Redesigning a nanobody against a CHAD domain

The target is an archaeal CHAD domain-containing protein: MPPVRKLLEKVKARFAKRKSAKKERVLGKIRKLKDELRGLNVNIAFYENAIDELASALEISKGAKTTMAITLQRKDLERRLKDSRSALSSFKTRRNEILRSIGEKSLGYS

The starting binder is a nanobody: QVQLQESGGGLVQAGGSLKLSCTASGLDLGEVSVGWFRQIARKKREFVASINWDGDKRNYLDSVKGRFIISRDDAKNTLYLQMNSLKPEDTAVYYCAALIGVFFGPGPPPKLYWGQGTQVTVSS

Predicted complex (target, then binder):
Amino acid sequence: MPPVRKLLEKVKARFAKRKSAKKERVLGKIRKLKDELRGLNVNIAFYENAIDELASALEISKGAKTTMAITLQRKDLERRLKDSRSALSSFKTRRNEILRSIGEKSLGYS
Amino acid sequence: QVQLQESGGGLVQAGGSLKLSCTASGLDLGEVSVGWFRQIARKKREFVASINWDGDKRNYLDSVKGRFIISRDDAKNTLYLQMNSLKPEDTAVYYCAALIGVFFGPGPPPKLYWGQGTQVTVSS
């Protein structure tokens, strides 16, 4: 009985199993990142449209005579525009992080 | 139901003129801020001109000042855009818009109503 040959086959089998398990873990992380990316793209599209509508409303009403009601209305539009721009910036930053992370994980196993 | 209907677009040579109309139903254009936007192909919609509800202030995009004149006919509930000295860069879909505002308080933000657009094409 060649015990050295039997030991070498066990070592090869363990190494192949560890390599396959590592590959599946990386692919699982990429799938989770891609799921988050889909949700971010929905939010980005929503806020891009909202910003366009808010900016257009402020532009079309520029220079109107001011009453207290109109002044408060414009301040609310300006606040909503500022908040929407901040949210969009945060979502775009997270999207860029996700895209970079997917690229790094994909290249690391080529 | 609020509806805005544009008309008057078409093909014109550079240096020519067109007059756009926007007829409203379901709102009084004399009681709201109204205006024109345009969308040049593959670009975001941009402001062109407006008249505020009080009639004191007309606003224009810098690149159209002196060439475009916005006006309103309250009896016909119609907004106009007279476009003179047209340039190829004025080629766009032109949209009428009306801002229906809500006074301060809990509720949704003011809403813009848009027409379907009318194509203006200026050939060189």
């Amino acid at each position: 009985m060649p015990p050295v040959r039997k030991l070498l086959e066990k070592v090869k089998a363990r190494f192949a199993k560890r390599k396959s398990a590592k590959k599946e873990r990386v692919l699982g992380k990429i799938r989770k990142l891609k799921d988050e990316l889909r949700g971010l793209n929905v939010n980005i599209a929503f806020y891009e449209n909202a910003i366009d509508e808010l900016a257009s409303a402020l532009e079309i009403s520029k220079g109107a005579k001011t009453t207290m009601a109109i002044t408060l209305q414009r301040k609310d539009l300006e606040r909503r525009l500022k908040d929407s721009r901040s949210a969009l910036s945060s979502f775009k930053t997270r999207r860029n992080e996700i895209l970079r992370s997917i690229g790094e994980k994909s290249l690391g196993y080529s | 139901q609020v509806q805005l209907q544009e008309s008057g677009g078409g093909l014109v040579q550079a240096g020519g003129s067109l007059k756009l109309s926007c007829t409203a139903s379901g709102l009084d254009l004399g009681e709201v801020s109204v205006g024109w936007f345009r969308q040049i192909a593959r670009k975001k919609r941009e402001f062109v001109a407006s008249i505020n509800w009080d009639g004191d202030k007309r606003n224009y995009l810098d690149s159209v000042k002196g060439r475009f004149i916005i006006s309103r006919d309250d009896a016909k509930n119609t907004l106009y855009l007279q476009m003179n000295s047209l340039k190829p860069e004025d080629t766009a879909v032109y949209y009428c818009a009306a801002l229906i505002g809500v006074f301060f308080g809990p509720g949704p933000p003011p809403k813009l109503y848009w027409g379907q657009g009318t194509q203006v094409t200026v050939s060189s």

The site spans two target helices, one carrying Glu53, Ser56, Ala57 and Ile60, the other Ile70, Gln73 and Leu77, with Ala64 and Lys65 in the loop between. The nanobody meets it with its framework and its binding loops, CDR1 to CDR3. Numbering is sequential along each chain, not by an antibody scheme.

Every structure and binding outcome here is computed, and nothing is measured. Each trial makes replacements in the working design, the best binder so far.

Are phenylalanine in place of Asn52, arginine in place of Lys57, serine in place of Asn59 and valine in place of Leu112 tolerated without loss of predicted affinity?

Result: No, predicted affinity falls sharply. In CDR2, Asn52 and Asn59 originally hydrogen-bond to the backbone of target Lys62. Losing those bonds may matter, but the variant cannot be placed reliably on the target.

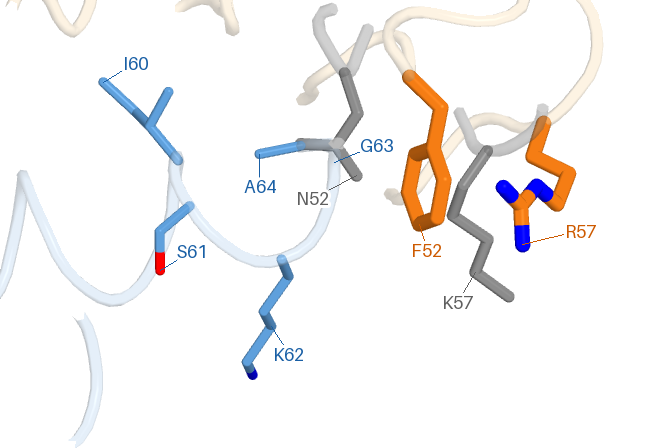
Phenylalanine in place of Asn52 and arginine in place of Lys57 near target Lys62 and Gly63, with old side chains gray, new ones orange and target residues blue. Throughout, dashed lines are the polar contacts of just the one model drawn; a bond that most other predictions lack is treated as absent in the text.

With threonine in place of Asn59, isoleucine in place of Val102 and phenylalanine in place of Leu112, is predicted binding tighter or looser?

Result: Far looser in the model, with no dependable binding position. Leu112 in CDR3 normally rests against target Ser56, Ala57 and Ile60, where an aromatic ring may fit poorly.

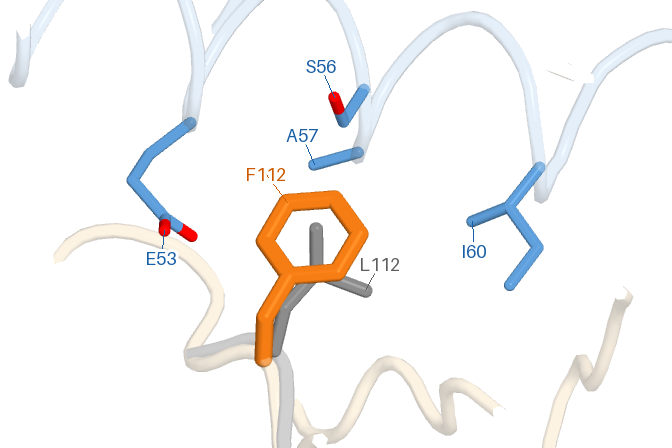
Phenylalanine in place of Leu112, overlaid on the earlier pose, near target Ser56 and Ile60.

Do asparagine in place of Val102, tyrosine in place of Phe103 and threonine in place of Leu112 enhance predicted binding?

Result: No, predicted binding drops greatly, and the new contacts are uncertain. Binder Val102 and Phe103 only graze target Gln73, so the smaller, more polar residue at 112 is a plausible cause.

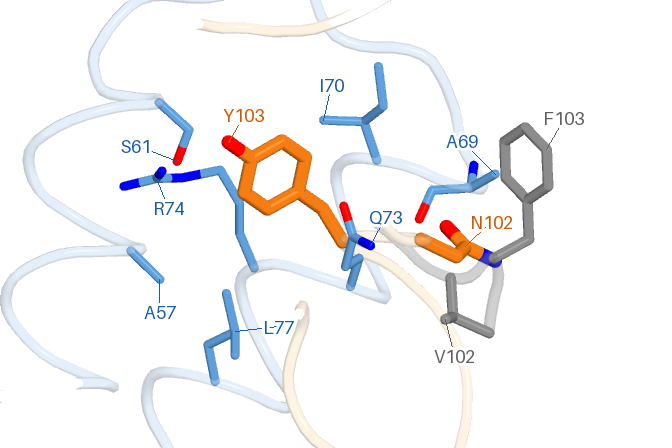
Asparagine in place of Val102 and tyrosine in place of Phe103, overlaid on the earlier pose, near target Ala69 and Gln73.

Do asparagine in place of Asp54, tyrosine in place of Gly107, histidine in place of Pro110 and valine in place of Leu112 bring a predicted affinity gain?

Result: No, a large loss is predicted. The replacements remove a negative charge beside target Lys65 and alter CDR3 residues touching both helices. No trustworthy complex emerges to separate these effects.

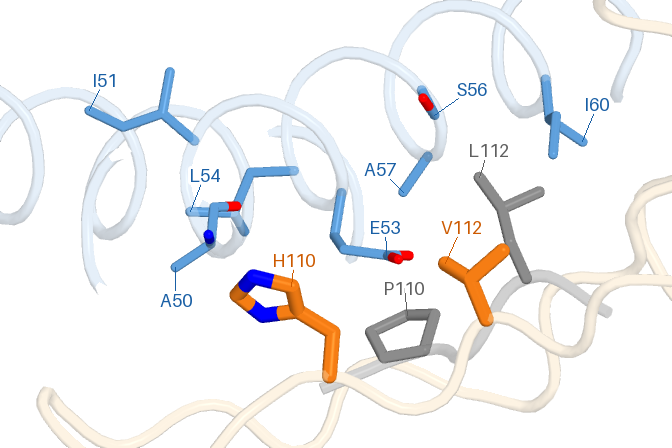
Histidine in place of Pro110 and valine in place of Leu112, with target Glu53, Ser56 and Ala57.

Are leucine in place of Gly35, leucine in place of Ala98 and asparagine in place of Pro108 tolerated?

Result: No, computed affinity is much lower, and the binder's placement is unclear. Its tiny Gly35 and Ala98 lie just within reach of target Ile60, so leucines may crowd that space.

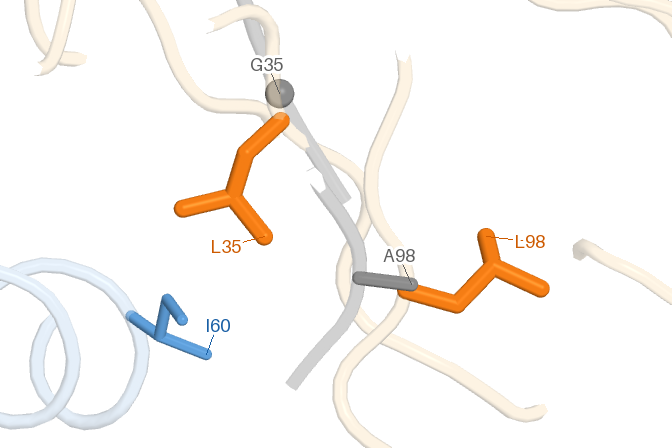
Leucines in place of Gly35 and Ala98, beside target Ile60.

With serine in place of Asn52, lysine in place of Leu99, glutamine in place of Pro108 and valine in place of Leu112, does modelled binding tighten or loosen?

Result: Modelled binding loosens greatly, leaving no convincing arrangement. Leu99 in CDR3 ordinarily covers target Ala57 and Ile60, a nonpolar patch that probably suits a charged lysine poorly.

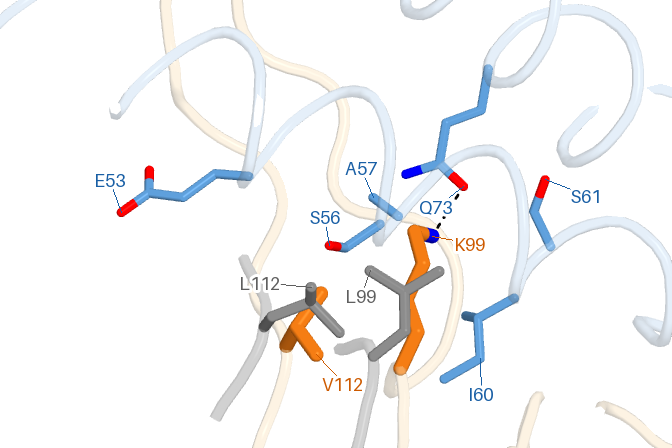
Lysine in place of Leu99 and valine in place of Leu112, near target Ala57 and Ile60.

Do valine in place of Ser33, arginine in place of Asn52 and leucine in place of Gly101 enhance predicted binding?

Result: Yes, predicted binding improves, and this variant succeeds the start as the working design. The binder shifts. Where Ser33 in CDR1 touches target Ser61, valine meets Ile60, Gly63 and Ala64, while Leu101 in CDR3 lies against target Ile70 and Gln73. Arg52 contacts target Gly63. Added nonpolar contact may outweigh the hydrogen bonds lost from binder positions 50 and 52 to the target backbone.

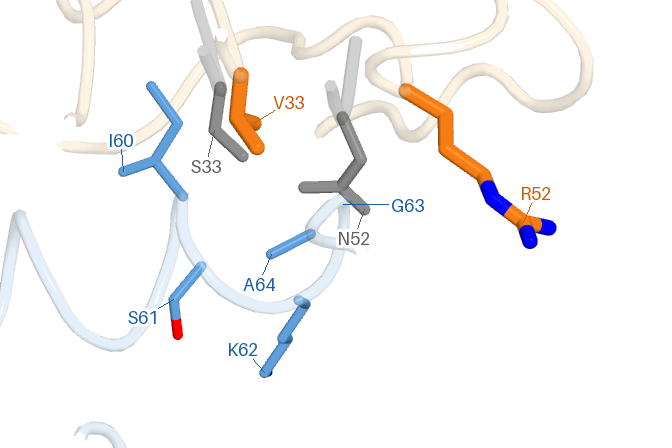
Valine in place of Ser33 and arginine in place of Asn52, near target Ile60, Gly63 and Ala64.

Do leucine in place of Val32, isoleucine in place of Pro109 and leucine in place of Pro110 raise predicted affinity?

Result: Yes, predicted affinity rises, and all three carry forward. In the shifted pose, none of the old residues holds a steady contact. Now Leu32 reaches target Ile70 and Leu110 sits against target Gln73 and Leu77, though Ile109 only brushes Gln73. The binder backbone at 108 and 110 also hydrogen-bonds to Gln73, perhaps because removing prolines lets CDR3 rearrange.

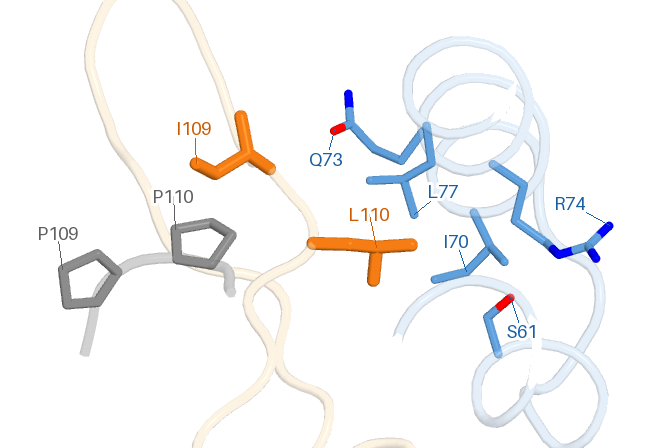
Isoleucine in place of Pro109 and leucine in place of Pro110 near target Gln73 and Leu77, with the old binder overlaid on the new pose.

Are tyrosine in place of Leu32, leucine in place of Arg52 and histidine in place of Leu110 tolerated?

Result: No, predicted affinity declines. Tyr32 loses target Ile70, Leu52 keeps target Ala64 but loses Lys65, and His110 keeps target Leu77 but gives up its packing and hydrogen bond with Gln73. Any of these losses could contribute.

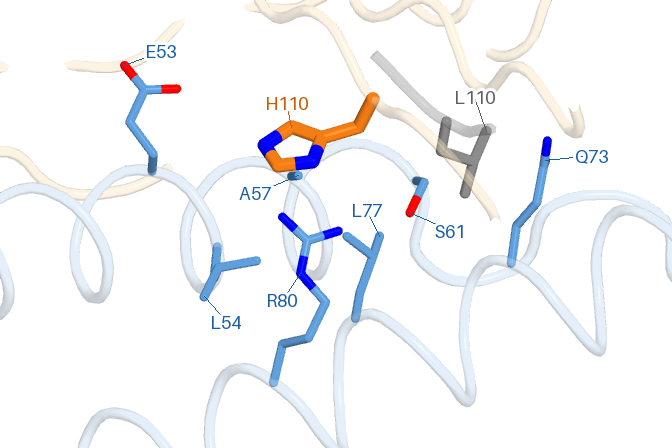
Histidine in place of Leu110, near target Gln73 and Leu77.

With isoleucine in place of Leu32, phenylalanine in place of Val33, serine in place of Asn59 and asparagine in place of Leu99, is tighter or looser binding expected?

Result: Much looser binding is expected, with no reliable pose. Binder Val33 and Leu99 both contact target Ile60, and a bulky ring and a polar amide could spoil that fit.

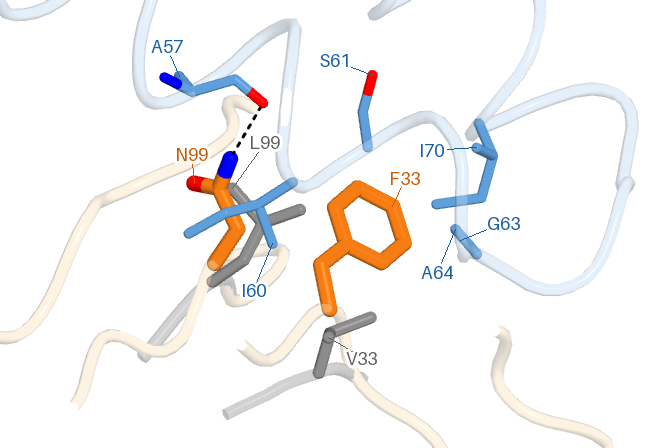
Phenylalanine in place of Val33 and asparagine in place of Leu99, near target Ile60 and Ser61.

Do arginine in place of Leu99, threonine in place of Pro108 and methionine in place of Leu112 enhance computed binding?

Result: No, computed binding is far weaker, and the geometry is unresolved. Both leucines line the first target helix, and burying arginine's charge beside target Ile60 may be costly.

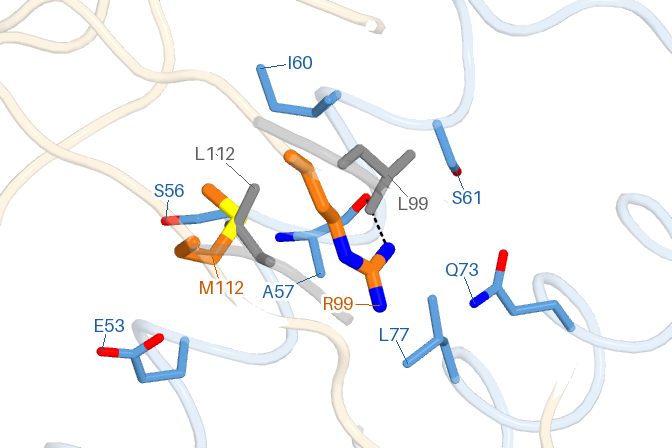
Arginine in place of Leu99 and methionine in place of Leu112, near target Ala57 and Ile60.

Do threonine in place of Pro108, glutamate in place of Ile109 and histidine in place of Leu112 bring a predicted affinity gain?

Result: No, predicted affinity falls steeply, with no credible complex. Histidine may fit poorly where leucine meets target Ser56 and Ala57, and losing proline could unsettle the backbone that bonds to target Gln73.

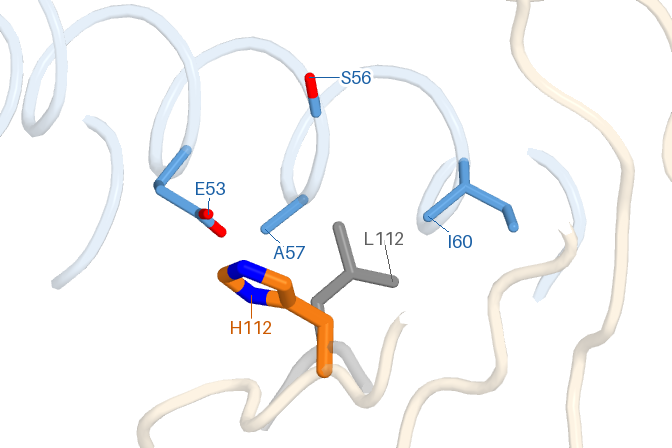
Histidine in place of Leu112, overlaid on the earlier pose, near target Ser56 and Ala57.

Are valine in place of Gly35, isoleucine in place of Leu99 and valine in place of Leu110 tolerated?

Result: No, much predicted affinity is lost, and the binder finds no clear position. These nonpolar replacements all branch close to the backbone, suggesting that shape matters around target Ile60 and Leu77.

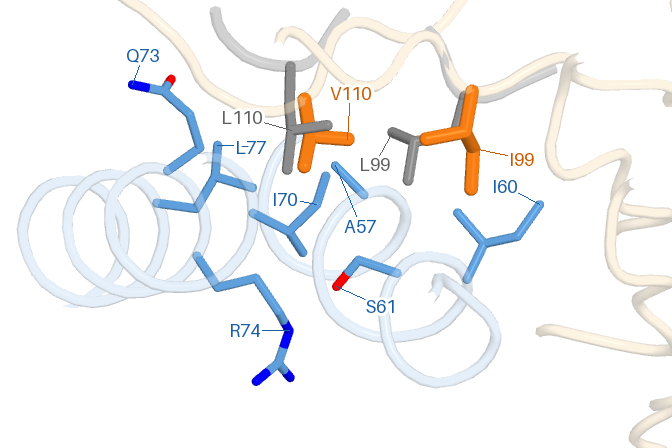
Isoleucine in place of Leu99 and valine in place of Leu110, overlaid on the earlier pose, near target Ile60 and Leu77.

With leucine in place of Val34, glutamate in place of Asp54, aspartate in place of Gly55 and glutamate in place of Ile109, is predicted binding tighter or looser?

Result: Tighter by prediction, and all four join the working design. Glu54 keeps aspartate's salt bridge to target Lys65 and also rests against it, plausibly through its extra length. Leu34 still only skims target Ile60, Glu109 grazes target Gln73 and Arg80, and position 55 remains without steady contact. Binder Leu112 also gains contact with Ile60. No single replacement can take the credit.

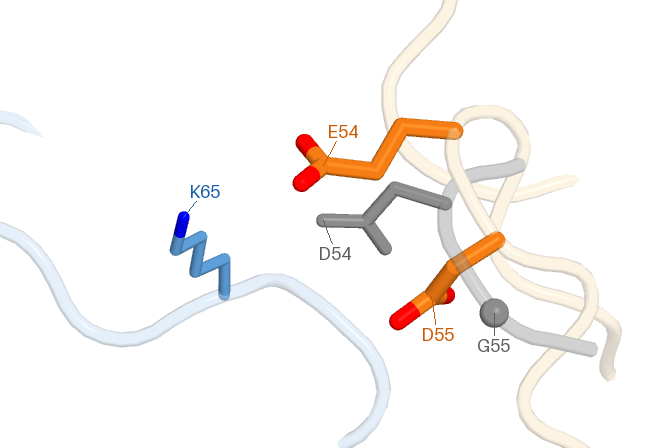
Glutamate in place of Asp54 and aspartate in place of Gly55, with target Lys65.

Do glutamate in place of Ile100, threonine in place of Phe103 and asparagine in place of Pro108 enhance predicted binding?

Result: No, they greatly reduce predicted binding. Asn108 touches target Gln73 but lacks proline's backbone hydrogen bond, and framework Arg45 loses packing and a hydrogen bond with target Asp52. Binder positions 100 and 103 make no steady contact before or after, leaving their role unexplained.

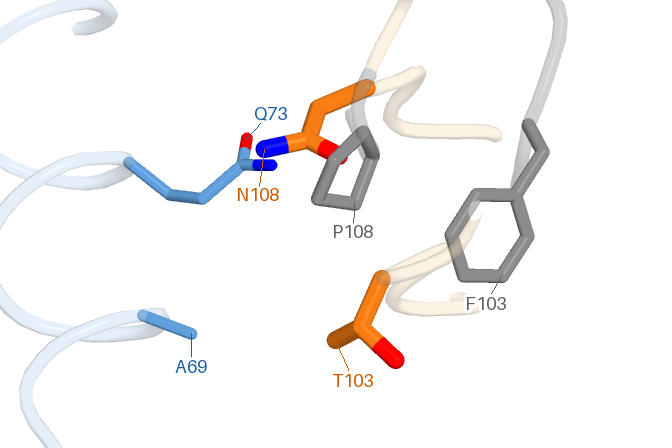
Threonine in place of Phe103 and asparagine in place of Pro108, with target Ala69 and Gln73.

Do methionine in place of Leu32, tyrosine in place of Leu34, isoleucine in place of Asn59 and threonine in place of Leu99 raise modelled affinity?

Result: No, modelled affinity is far lower. Thr99 retains target Ile60 and Ser61, but binder Val33 and Phe47 lose their packing against Ile60, and Met32 loses a light touch on target Ile70. Poorer enclosure of Ile60 may be responsible.

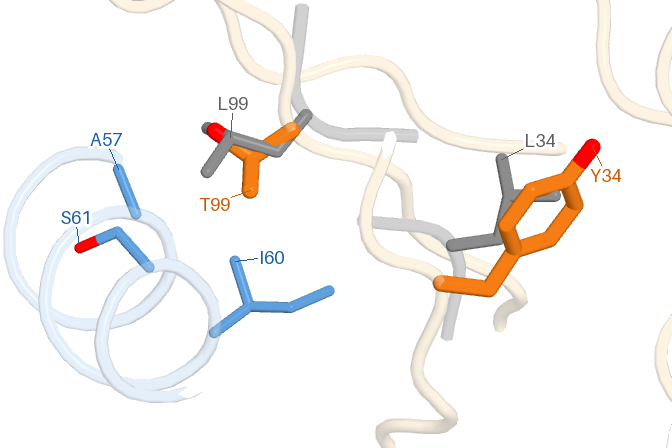
Tyrosine in place of Leu34 and threonine in place of Leu99, near target Ile60 and Ser61.

The best design overall comes from the fourteenth trial: QVQLQESGGGLVQAGGSLKLSCTASGLDLGELVLGWFRQIARKKREFVASIRWEDDKRNYLDSVKGRFIISRDDAKNTLYLQMNSLKPEDTAVYYCAALILVFFGPGPELKLYWGQGTQVTVSS

It is predicted to bind far better than the start, with moderate confidence in the modelled interface.

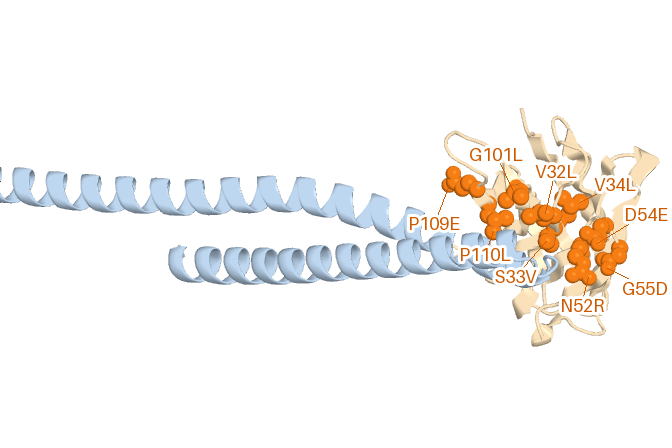
The final complex, with the target pale blue, the binder pale orange and side chains that differ from the start as orange spheres.

The predictions favor a close nonpolar fit around target Ile60, supplied by binder Val33, Phe37, Phe47, Leu99 and Leu112. On the second helix, they favor binder Leu110 against target Leu77 and a CDR3 backbone that hydrogen-bonds to target Gln73. Polar partners complete the interface: binder Glu54 with target Lys65, binder Arg45 with target Asp52, and binder Trp114 with target Glu53, while binder Arg52 lies along the target loop.

They disfavor added bulk at binder Gly35 and replacement of binder Asn59, Leu99, Pro108 or Leu112. Every variant changing one of these fares far worse, although each carries other replacements too, so the blame remains an inference.